The target is a bacterial UspA domain-containing protein.

Target sequence: MPIDPRSSHAKTFCAMATSQLFKKILVPVDNSKYSIGAARFAVNLARAHESQLIFLHIVEVRAIETMARYGSESKESLLVKAEESGWKILYSLEEEAVSQHVKVALILEEGTAQRIILDSAAKYNVDLIVLGKHRKSGSSRKESLAVEPIIEHAECPVMLAK

Starting binder: DARRELYRRIYEFVQRAAEEGRLLTREDLEYLIRLLERAAGQNPRARFALRFLLRFKRRADGDWPDDIEIRQEQFARFMRRLAQQ

This is the structural model for those sequences.
């Protein structure tokens, strides 16, 4: 039986389905404007649905290893600096989320962005991943977030925030 | 050195709680803050870890166990790294 979106049954069904889907939201973040925009979109979404929000920052270990191999700084020193920089990003976003009364947890992980995102989503049973719309896989040799593998392998919805 | 030994002592305290499946309490965090304050001095990495604990303590009474567990794991990892320098 088709559901008329204007009927009271359709409105109730849609509202119930939407609230059940947005319990835990994972948001990978970095310093890019797209990532910051996605994080702010996710804060608004979580406030509207009383969701729990998880900000995730990923230290790209291969980039650190390359810098250590060809630079003067040790891998350990570079990792600590990257970790400290990542926490500054996470704390800044936490402050914004908390000011809007959104429950937020902060994760910093080291590894490959796509693997860490998928593993974190599974580990914490998130029901939505929010990504900034930023594709550099075809335009950059540097390790950048390619969203296609995340969309393909995620066991939950993936939203691209513009 | 004494600072590195204190970092390791803090790390082991947190790891022991995790191995027991126990979340850190407010009292645990207050104990760890006191230990880390002895190590911090003007060392920027120790002061950053102290700031992490102070933020963590603000959340210790919350009713979101995943948040507490996440912060506990993250802090242990940072202390392990400091202990290995």
């Amino acid at each position: 039986m088709p559901i008329d979106p204007r009927s009271s049954h359709a409105k109730t069904f849609c509202a119930m389905a939407t609230s059940q889907l947005f319990k835990k939201i994972l948001v990978p973040v970095d310093n890019s404007k797209y990532s910051i925009g996605a994080a702010r979109f996710a804060v608004n979404l979580a406030r509207a649905h009383e969701s729990q929000l998880i900000f995730l920052h990923i230290v790209e270990v291969r980039a650190i290893e390359t810098m250590a191999r060809y630079g003067s700084e040790s891998k350990e020193s570079l990792l600590v600096k990257a970790e400290e920089s990542g926490w500054k990003i996470l704390y800044s976003l936490e402050e914004e989320a908390v000011s809007q009364h959104v429950k937020v947890a902060l994760i910093l992980e080291e590894g490959t962005a796509q693997r860490i995102i998928l593993d974190s989503a599974a580990k914490y049973n998130v029901d939505l991943i929010v990504l900034g719309k930023h594709r550099k896989s075809g335009s950059s040799r540097k390790e950048s977030l390619a969203v296609e593998p995340i969309i393909e392998h995620a066991e939950c919805p993936v939203m691209l925030a513009k | 050195d004494a600072r590195r030994e204190l970092y390791r002592r803090i790390y082991e305290f947190v790891q022991r709680a995790a191995e027991e499946g126990r979340l850190l309490t407010r009292e645990d965090l207050e104990y760890l803050i006191r230990l880390l304050e002895r190590a911090a001095g003007q060392n920027p990495r120790a002061r950053f870890a102290l700031r992490f604990l102070l933020r963590f303590k603000r959340r210790a009474d919350g009713d979101w166990p995943d948040d507490i567990e996440i912060r506990q794991e993250q802090f242990a990892r940072f202390m392990r790294r400091l202990a290995q320098q």

All structures and outcomes here come from a prediction model, and real binding may differ.

## Design 1: positions 48 and 52

Problem: What happens when the binder's third helix changes Phe48 to Met and Phe52 to Tyr?

Solution: Predicted affinity increases. Phe48 lay against the target's Glu84, Trp87 and Tyr91, while the flexible Met rests on Glu83 and Glu84. Tyr52 keeps its predecessor's contact with the target's Trp87. Nearby, binder Arg45 gains a salt bridge to target Glu83, and binder Arg51 reaches target Tyr91. The helix may sit better, though neither change can be credited alone. This design becomes the incumbent.

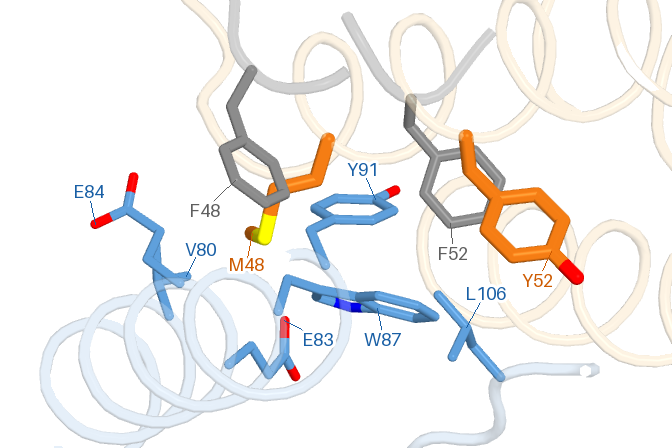
Phe48 to Met and Phe52 to Tyr near target Glu83, Glu84, Trp87 and Tyr91, with old side chains gray, new ones orange and target residues blue. Here and below, any dashes link polar atoms that lie close in one sampled model; the text follows the consensus of the predictions, so the two can differ.

## Design 2: positions 59 and 67

Problem: How does the binder fare with Arg59 to Tyr in helix 3 and Asp67 to Phe in helix 4?

Solution: Predicted affinity decreases sharply. Arg59 touched the target's Val98 and paired with Glu94, whereas Tyr meets Ala105. Asp67 only grazed the target, and Phe settles against its Ile54, Ala105 and Tyr124. The binder shifts, however, and its residues 44, 45 and 48 lose contacts. The new packing apparently cannot make up for this.

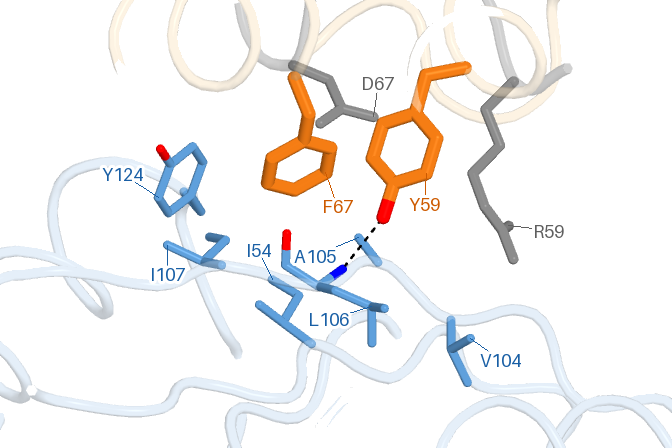
Arg59 to Tyr and Asp67 to Phe near target Ile54, Ala105 and Tyr124, with the old binder overlaid on the new pose.

## Design 3: positions 51 and 59

Problem: What about Arg51 to Asp with Arg59 to Tyr, both in the binder's third helix?

Solution: Again there is a large decrease in predicted affinity. Asp51 gives up the contact with the target's Tyr91, and Tyr59 offers target Glu94 a hydrogen bond in place of a salt bridge. Removing positive charge and adding an acid probably suits this glutamate-rich target helix poorly.

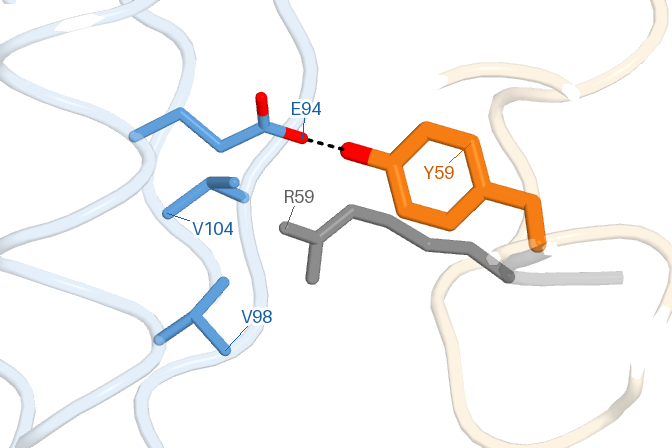
Arg59 to Tyr beside target Glu94, Val98 and Val104.

## Design 4: positions 44 and 73

Problem: What follows from Pro44 to Asp in binder helix 3 and Glu73 to Lys in helix 4?

Solution: Predicted affinity decreases steeply. Pro44 sat against the target's Val80, which Asp hardly reaches. Glu73 formed a salt bridge with the target's Lys123, but Lys carries the same charge as that partner and merely brushes Tyr124. Either loss could be responsible.

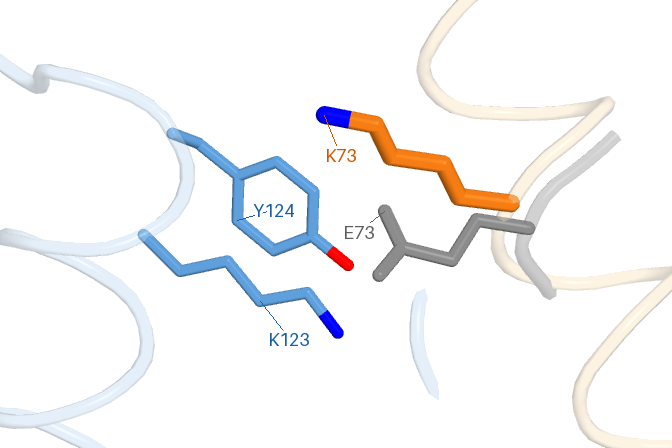
Glu73 to Lys near target Lys123 and Tyr124.

## Design 5: positions 67 and 85

Problem: What do Asp67 to Trp in helix 4 and Gln85 to Arg at the binder's tail do?

Solution: Predicted affinity is about unchanged, so the incumbent stays. Trp67 covers the target's Gln52, Ile54, Lys103 and Ala105, far more than Asp did. Gln85 skimmed target Glu76, and Arg finds no lasting partner. The contacts don't explain why the extra packing brings no gain.

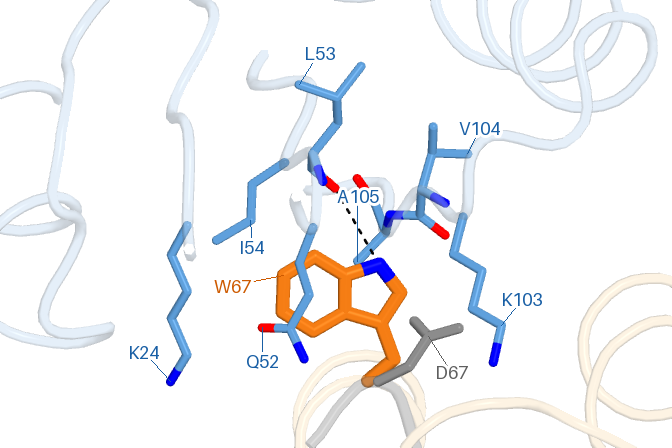
Asp67 to Trp beside target Gln52, Ile54, Lys103 and Ala105.

## Design 6: positions 73 and 81

Problem: How does the binder respond to Glu73 to Asp and Arg81 to Lys, both in helix 4?

Solution: Predicted affinity increases, and both changes carry forward. Asp73 retains the salt bridge to the target's Lys123 while adding packing and a hydrogen bond with Tyr124. Lys81 bridges the target's Glu83 and Glu110, just as Arg did. The new contacts suggest the shorter acid fits better, though it is not tested alone.

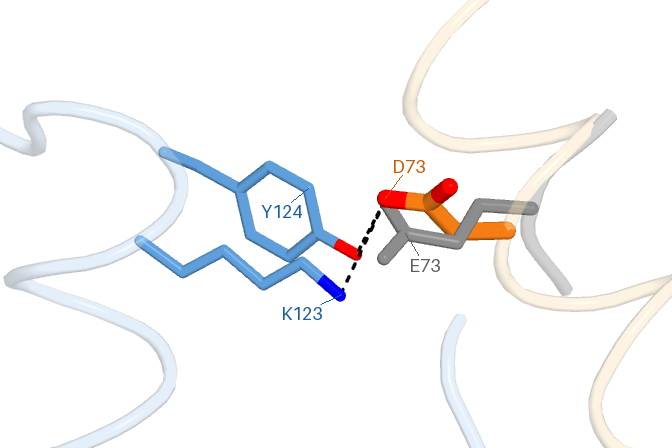
Glu73 to Asp beside target Lys123 and Tyr124.

## Design 7: positions 67 and 78

Problem: What comes of Asp67 to Val and Phe78 to Met in the binder's fourth helix?

Solution: The pair increases predicted affinity and joins the incumbent. Val67 nestles against the target's Gln52, which Asp scarcely touched, and Met78 takes over Phe's contact with target Trp87. Binder Gly62 and Asp63 now engage target Lys103, as binder Asp66 lets it go, and binder Trp64 reaches target Ser51. A small nonpolar residue at 67 may help the neighboring loop settle.

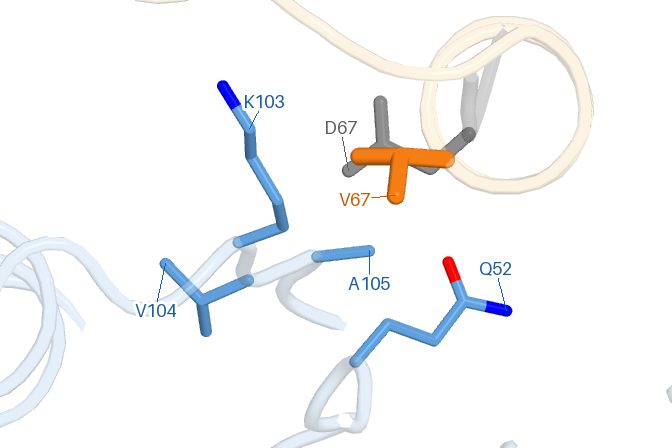
Asp67 to Val near target Gln52, Lys103 and Ala105.

## Design 8: positions 55 and 59

Problem: What happens with Arg55 to Ile and Arg59 to Glu in the binder's third helix?

Solution: Predicted affinity decreases. Ile55 lies against the target's Tyr91 and Glu94 but cannot form Arg's salt bridges to Glu94 and Glu95. Arg59 rested on target Val98, while Glu pairs with Lys103 and comes close to the like-charged Glu94. Repulsion and lost charge pairing plausibly outweigh the new contacts.

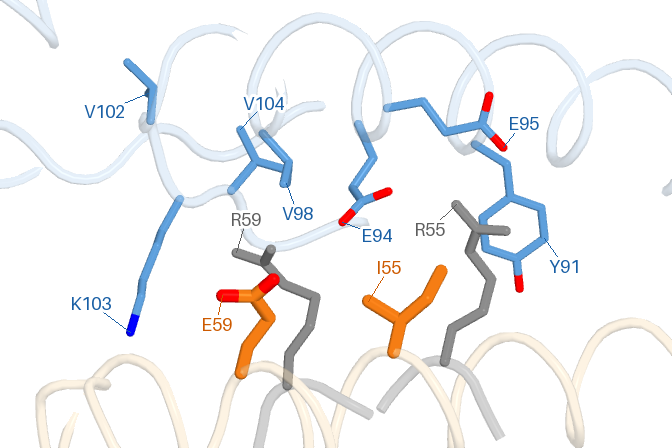
Arg55 to Ile and Arg59 to Glu near target Tyr91, Glu94, Glu95 and Lys103.

## Design 9: positions 45 and 51

Problem: How do Arg45 to Gln and Arg51 to Ala in binder helix 3 compare with the incumbent?

Solution: Predicted affinity holds roughly level, and neither is kept. Gln45 stays on the target's Val80, trading salt bridges with Glu76 and Glu83 for a hydrogen bond to Glu83. The tiny Ala51 nearly loses touch with target Tyr91. Neither arginine seems essential.

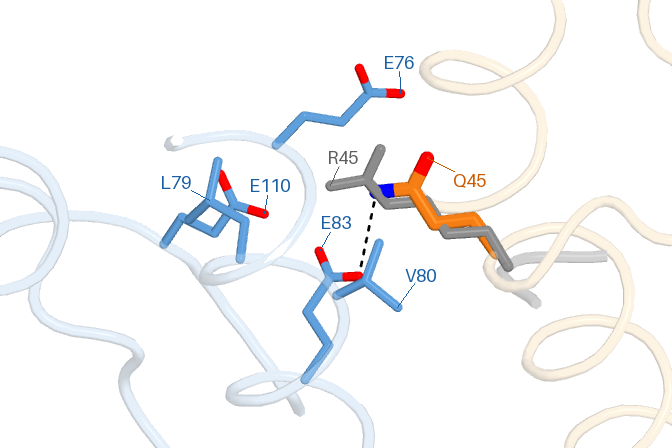
Arg45 to Gln near target Glu76, Val80 and Glu83.

## Design 10: positions 55 and 77

Problem: What is the effect of Arg55 to Tyr in binder helix 3 and Arg77 to Lys in helix 4?

Solution: Predicted affinity barely moves, leaving the incumbent in place. Tyr55 loses Arg's salt bridges but lies against the target's Tyr91, Glu94 and Leu106 and hydrogen bonds to the backbone of Val104 and Leu106, which may compensate. Lys77 keeps the salt bridge to target Glu109 and swaps a hydrogen bond with Tyr124 for one with Leu108's backbone.

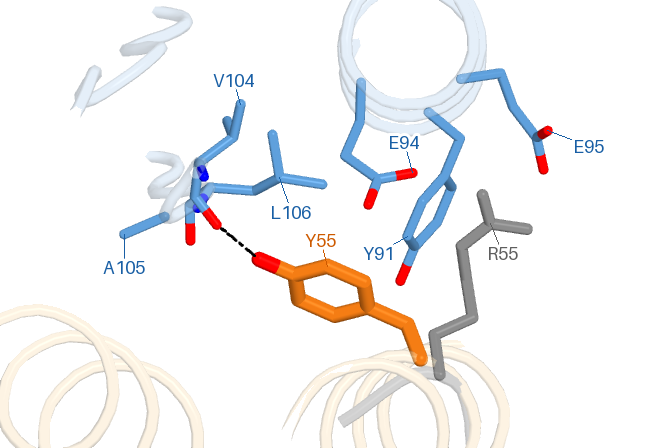
Arg55 to Tyr among target Tyr91, Glu94, Val104 and Leu106.

## Design 11: positions 52 and 73

Problem: Where do Tyr52 to Gln in binder helix 3 and Asp73 to Trp in helix 4 lead?

Solution: They bring a large decrease in predicted affinity. Gln52 still touches the target's Trp87, but without an aromatic ring, and the backbone hydrogen bond to target Tyr91 disappears. Trp73 makes no stable contact, forfeiting Asp's bonds to target Lys123 and Tyr124. Together with design 4, this suggests that position 73 needs an acid.

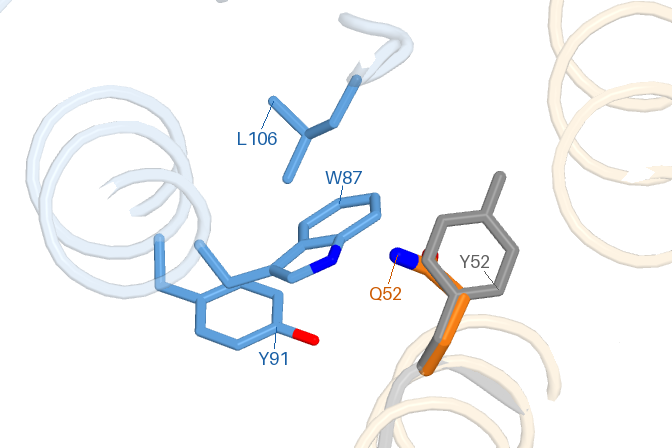
Tyr52 to Gln near target Trp87, Tyr91 and Leu106.

## Design 12: positions 51 and 81

Problem: What results from Arg51 to Gln in binder helix 3 and Lys81 to Leu in helix 4?

Solution: Predicted affinity decreases greatly. Gln51 comes away from the target's Tyr91. Leu81 touches target Val80 but abandons the salt bridges to Glu83 and Glu110, and the binder's distant loop also loses contacts. Since Ala was tolerated at 51, the missing charge at 81 is the likelier cause.

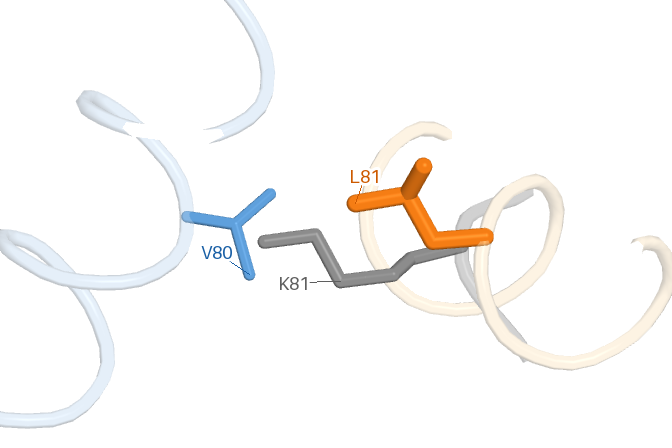
Lys81 to Leu near target Val80, with the old binder overlaid on the new pose.

## Design 13: positions 52 and 77

Problem: How does the binder do with Tyr52 to Phe in helix 3 and Arg77 to Lys in helix 4?

Solution: Predicted affinity is much the same, and the incumbent stands. Phe52 preserves both the contact with the target's Trp87 and the backbone hydrogen bond to Tyr91, so Tyr's hydroxyl looks dispensable. Lys77 again keeps Arg's pairing with target Glu109.

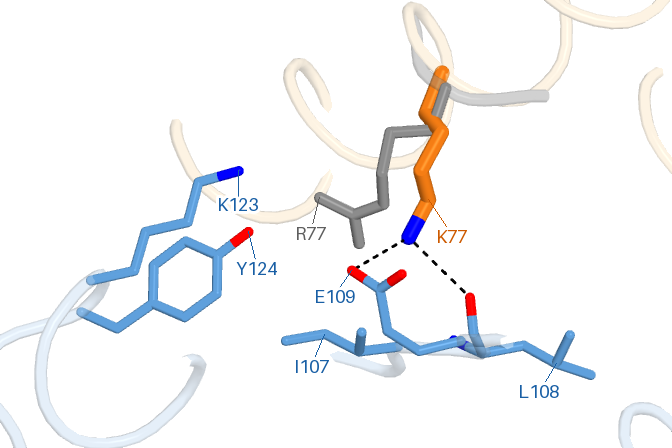
Arg77 to Lys near target Leu108, Glu109 and Tyr124.

## Design 14: positions 77 and 85

Problem: What about Arg77 to His in helix 4 and Gln85 to Leu at the binder's tail?

Solution: There is little change in predicted affinity, and neither is adopted. His77 only grazes the target's Leu108 and Glu109, losing the salt bridge, while residue 85 stays clear of the target. Arg77 sat near the target's positive Lys123, so relieving that repulsion may offset the loss.

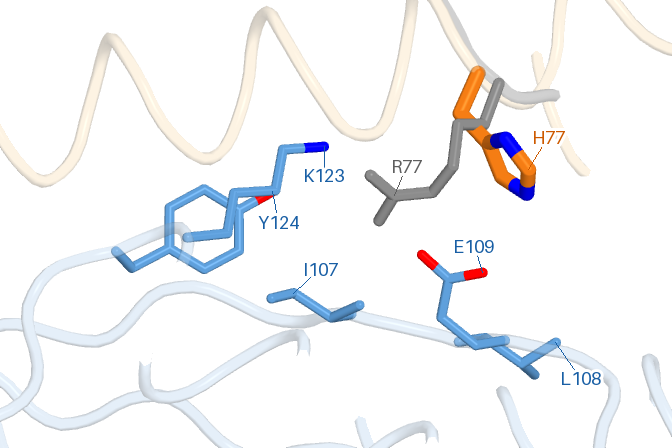
Arg77 to His near target Leu108, Glu109 and Lys123.

## Design 15: positions 51 and 55

Problem: What happens when the binder's third helix changes Arg51 to Met and Arg55 to Lys?

Solution: Predicted affinity stays about where it was, as does the incumbent. Both new side chains lean on the target's Tyr91, as the arginines did. Lys55 keeps the salt bridge to target Glu95, though not Glu94. Long side chains with one positive charge between them appear sufficient.

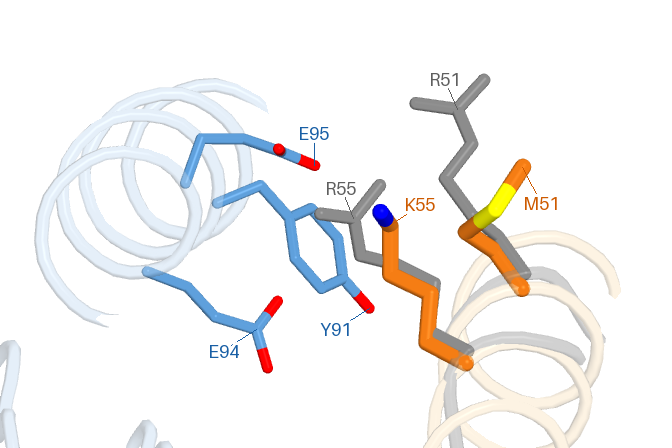
Arg51 to Met and Arg55 to Lys beside target Tyr91, Glu94 and Glu95.

## What this target wants

The best binder is design 7, with far higher predicted affinity than the start and a confidently modelled interface. It carries Met48, Tyr52, Val67, Asp73, Met78 and Lys81.

Final binder: DARRELYRRIYEFVQRAAEEGRLLTREDLEYLIRLLERAAGQNPRARMALRYLLRFKRRADGDWPDVIEIRQDQFARMMRKLAQQ

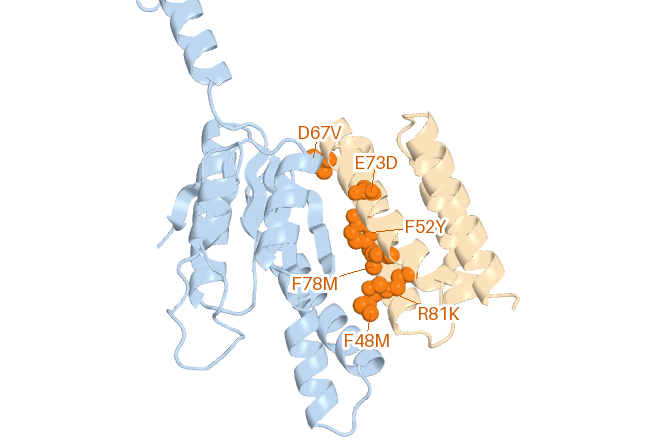
The final complex, with the target pale blue, the binder pale orange and side chains that differ from the start as orange spheres.

The predictions favor a nonpolar center, with binder Met48, Met78 and an aromatic residue at 52 against the target's Trp87. Along the target's strands, binder Trp64, Ile70 and Gln74 supply contacts but were never varied. At binder position 67, Val appears in the best design, while larger rings bring no predicted gain.

Around that center, the predictions favor matched charges: an acid at binder position 73 for the target's Lys123, and a positive residue at 81 for its Glu83 and Glu110. Arg is best kept at 59, near the target's Glu94 and Val98. At 55, Arg, Lys or Tyr can cover the target's Tyr91, and binder positions 45, 77 and 85 tolerate the alternatives tried.

Although changes always came in pairs, the predictions argue against removing the charge at binder position 73 or 81, placing acids near the target's glutamate-rich helix, or accepting new packing at the expense of the binder's overall fit.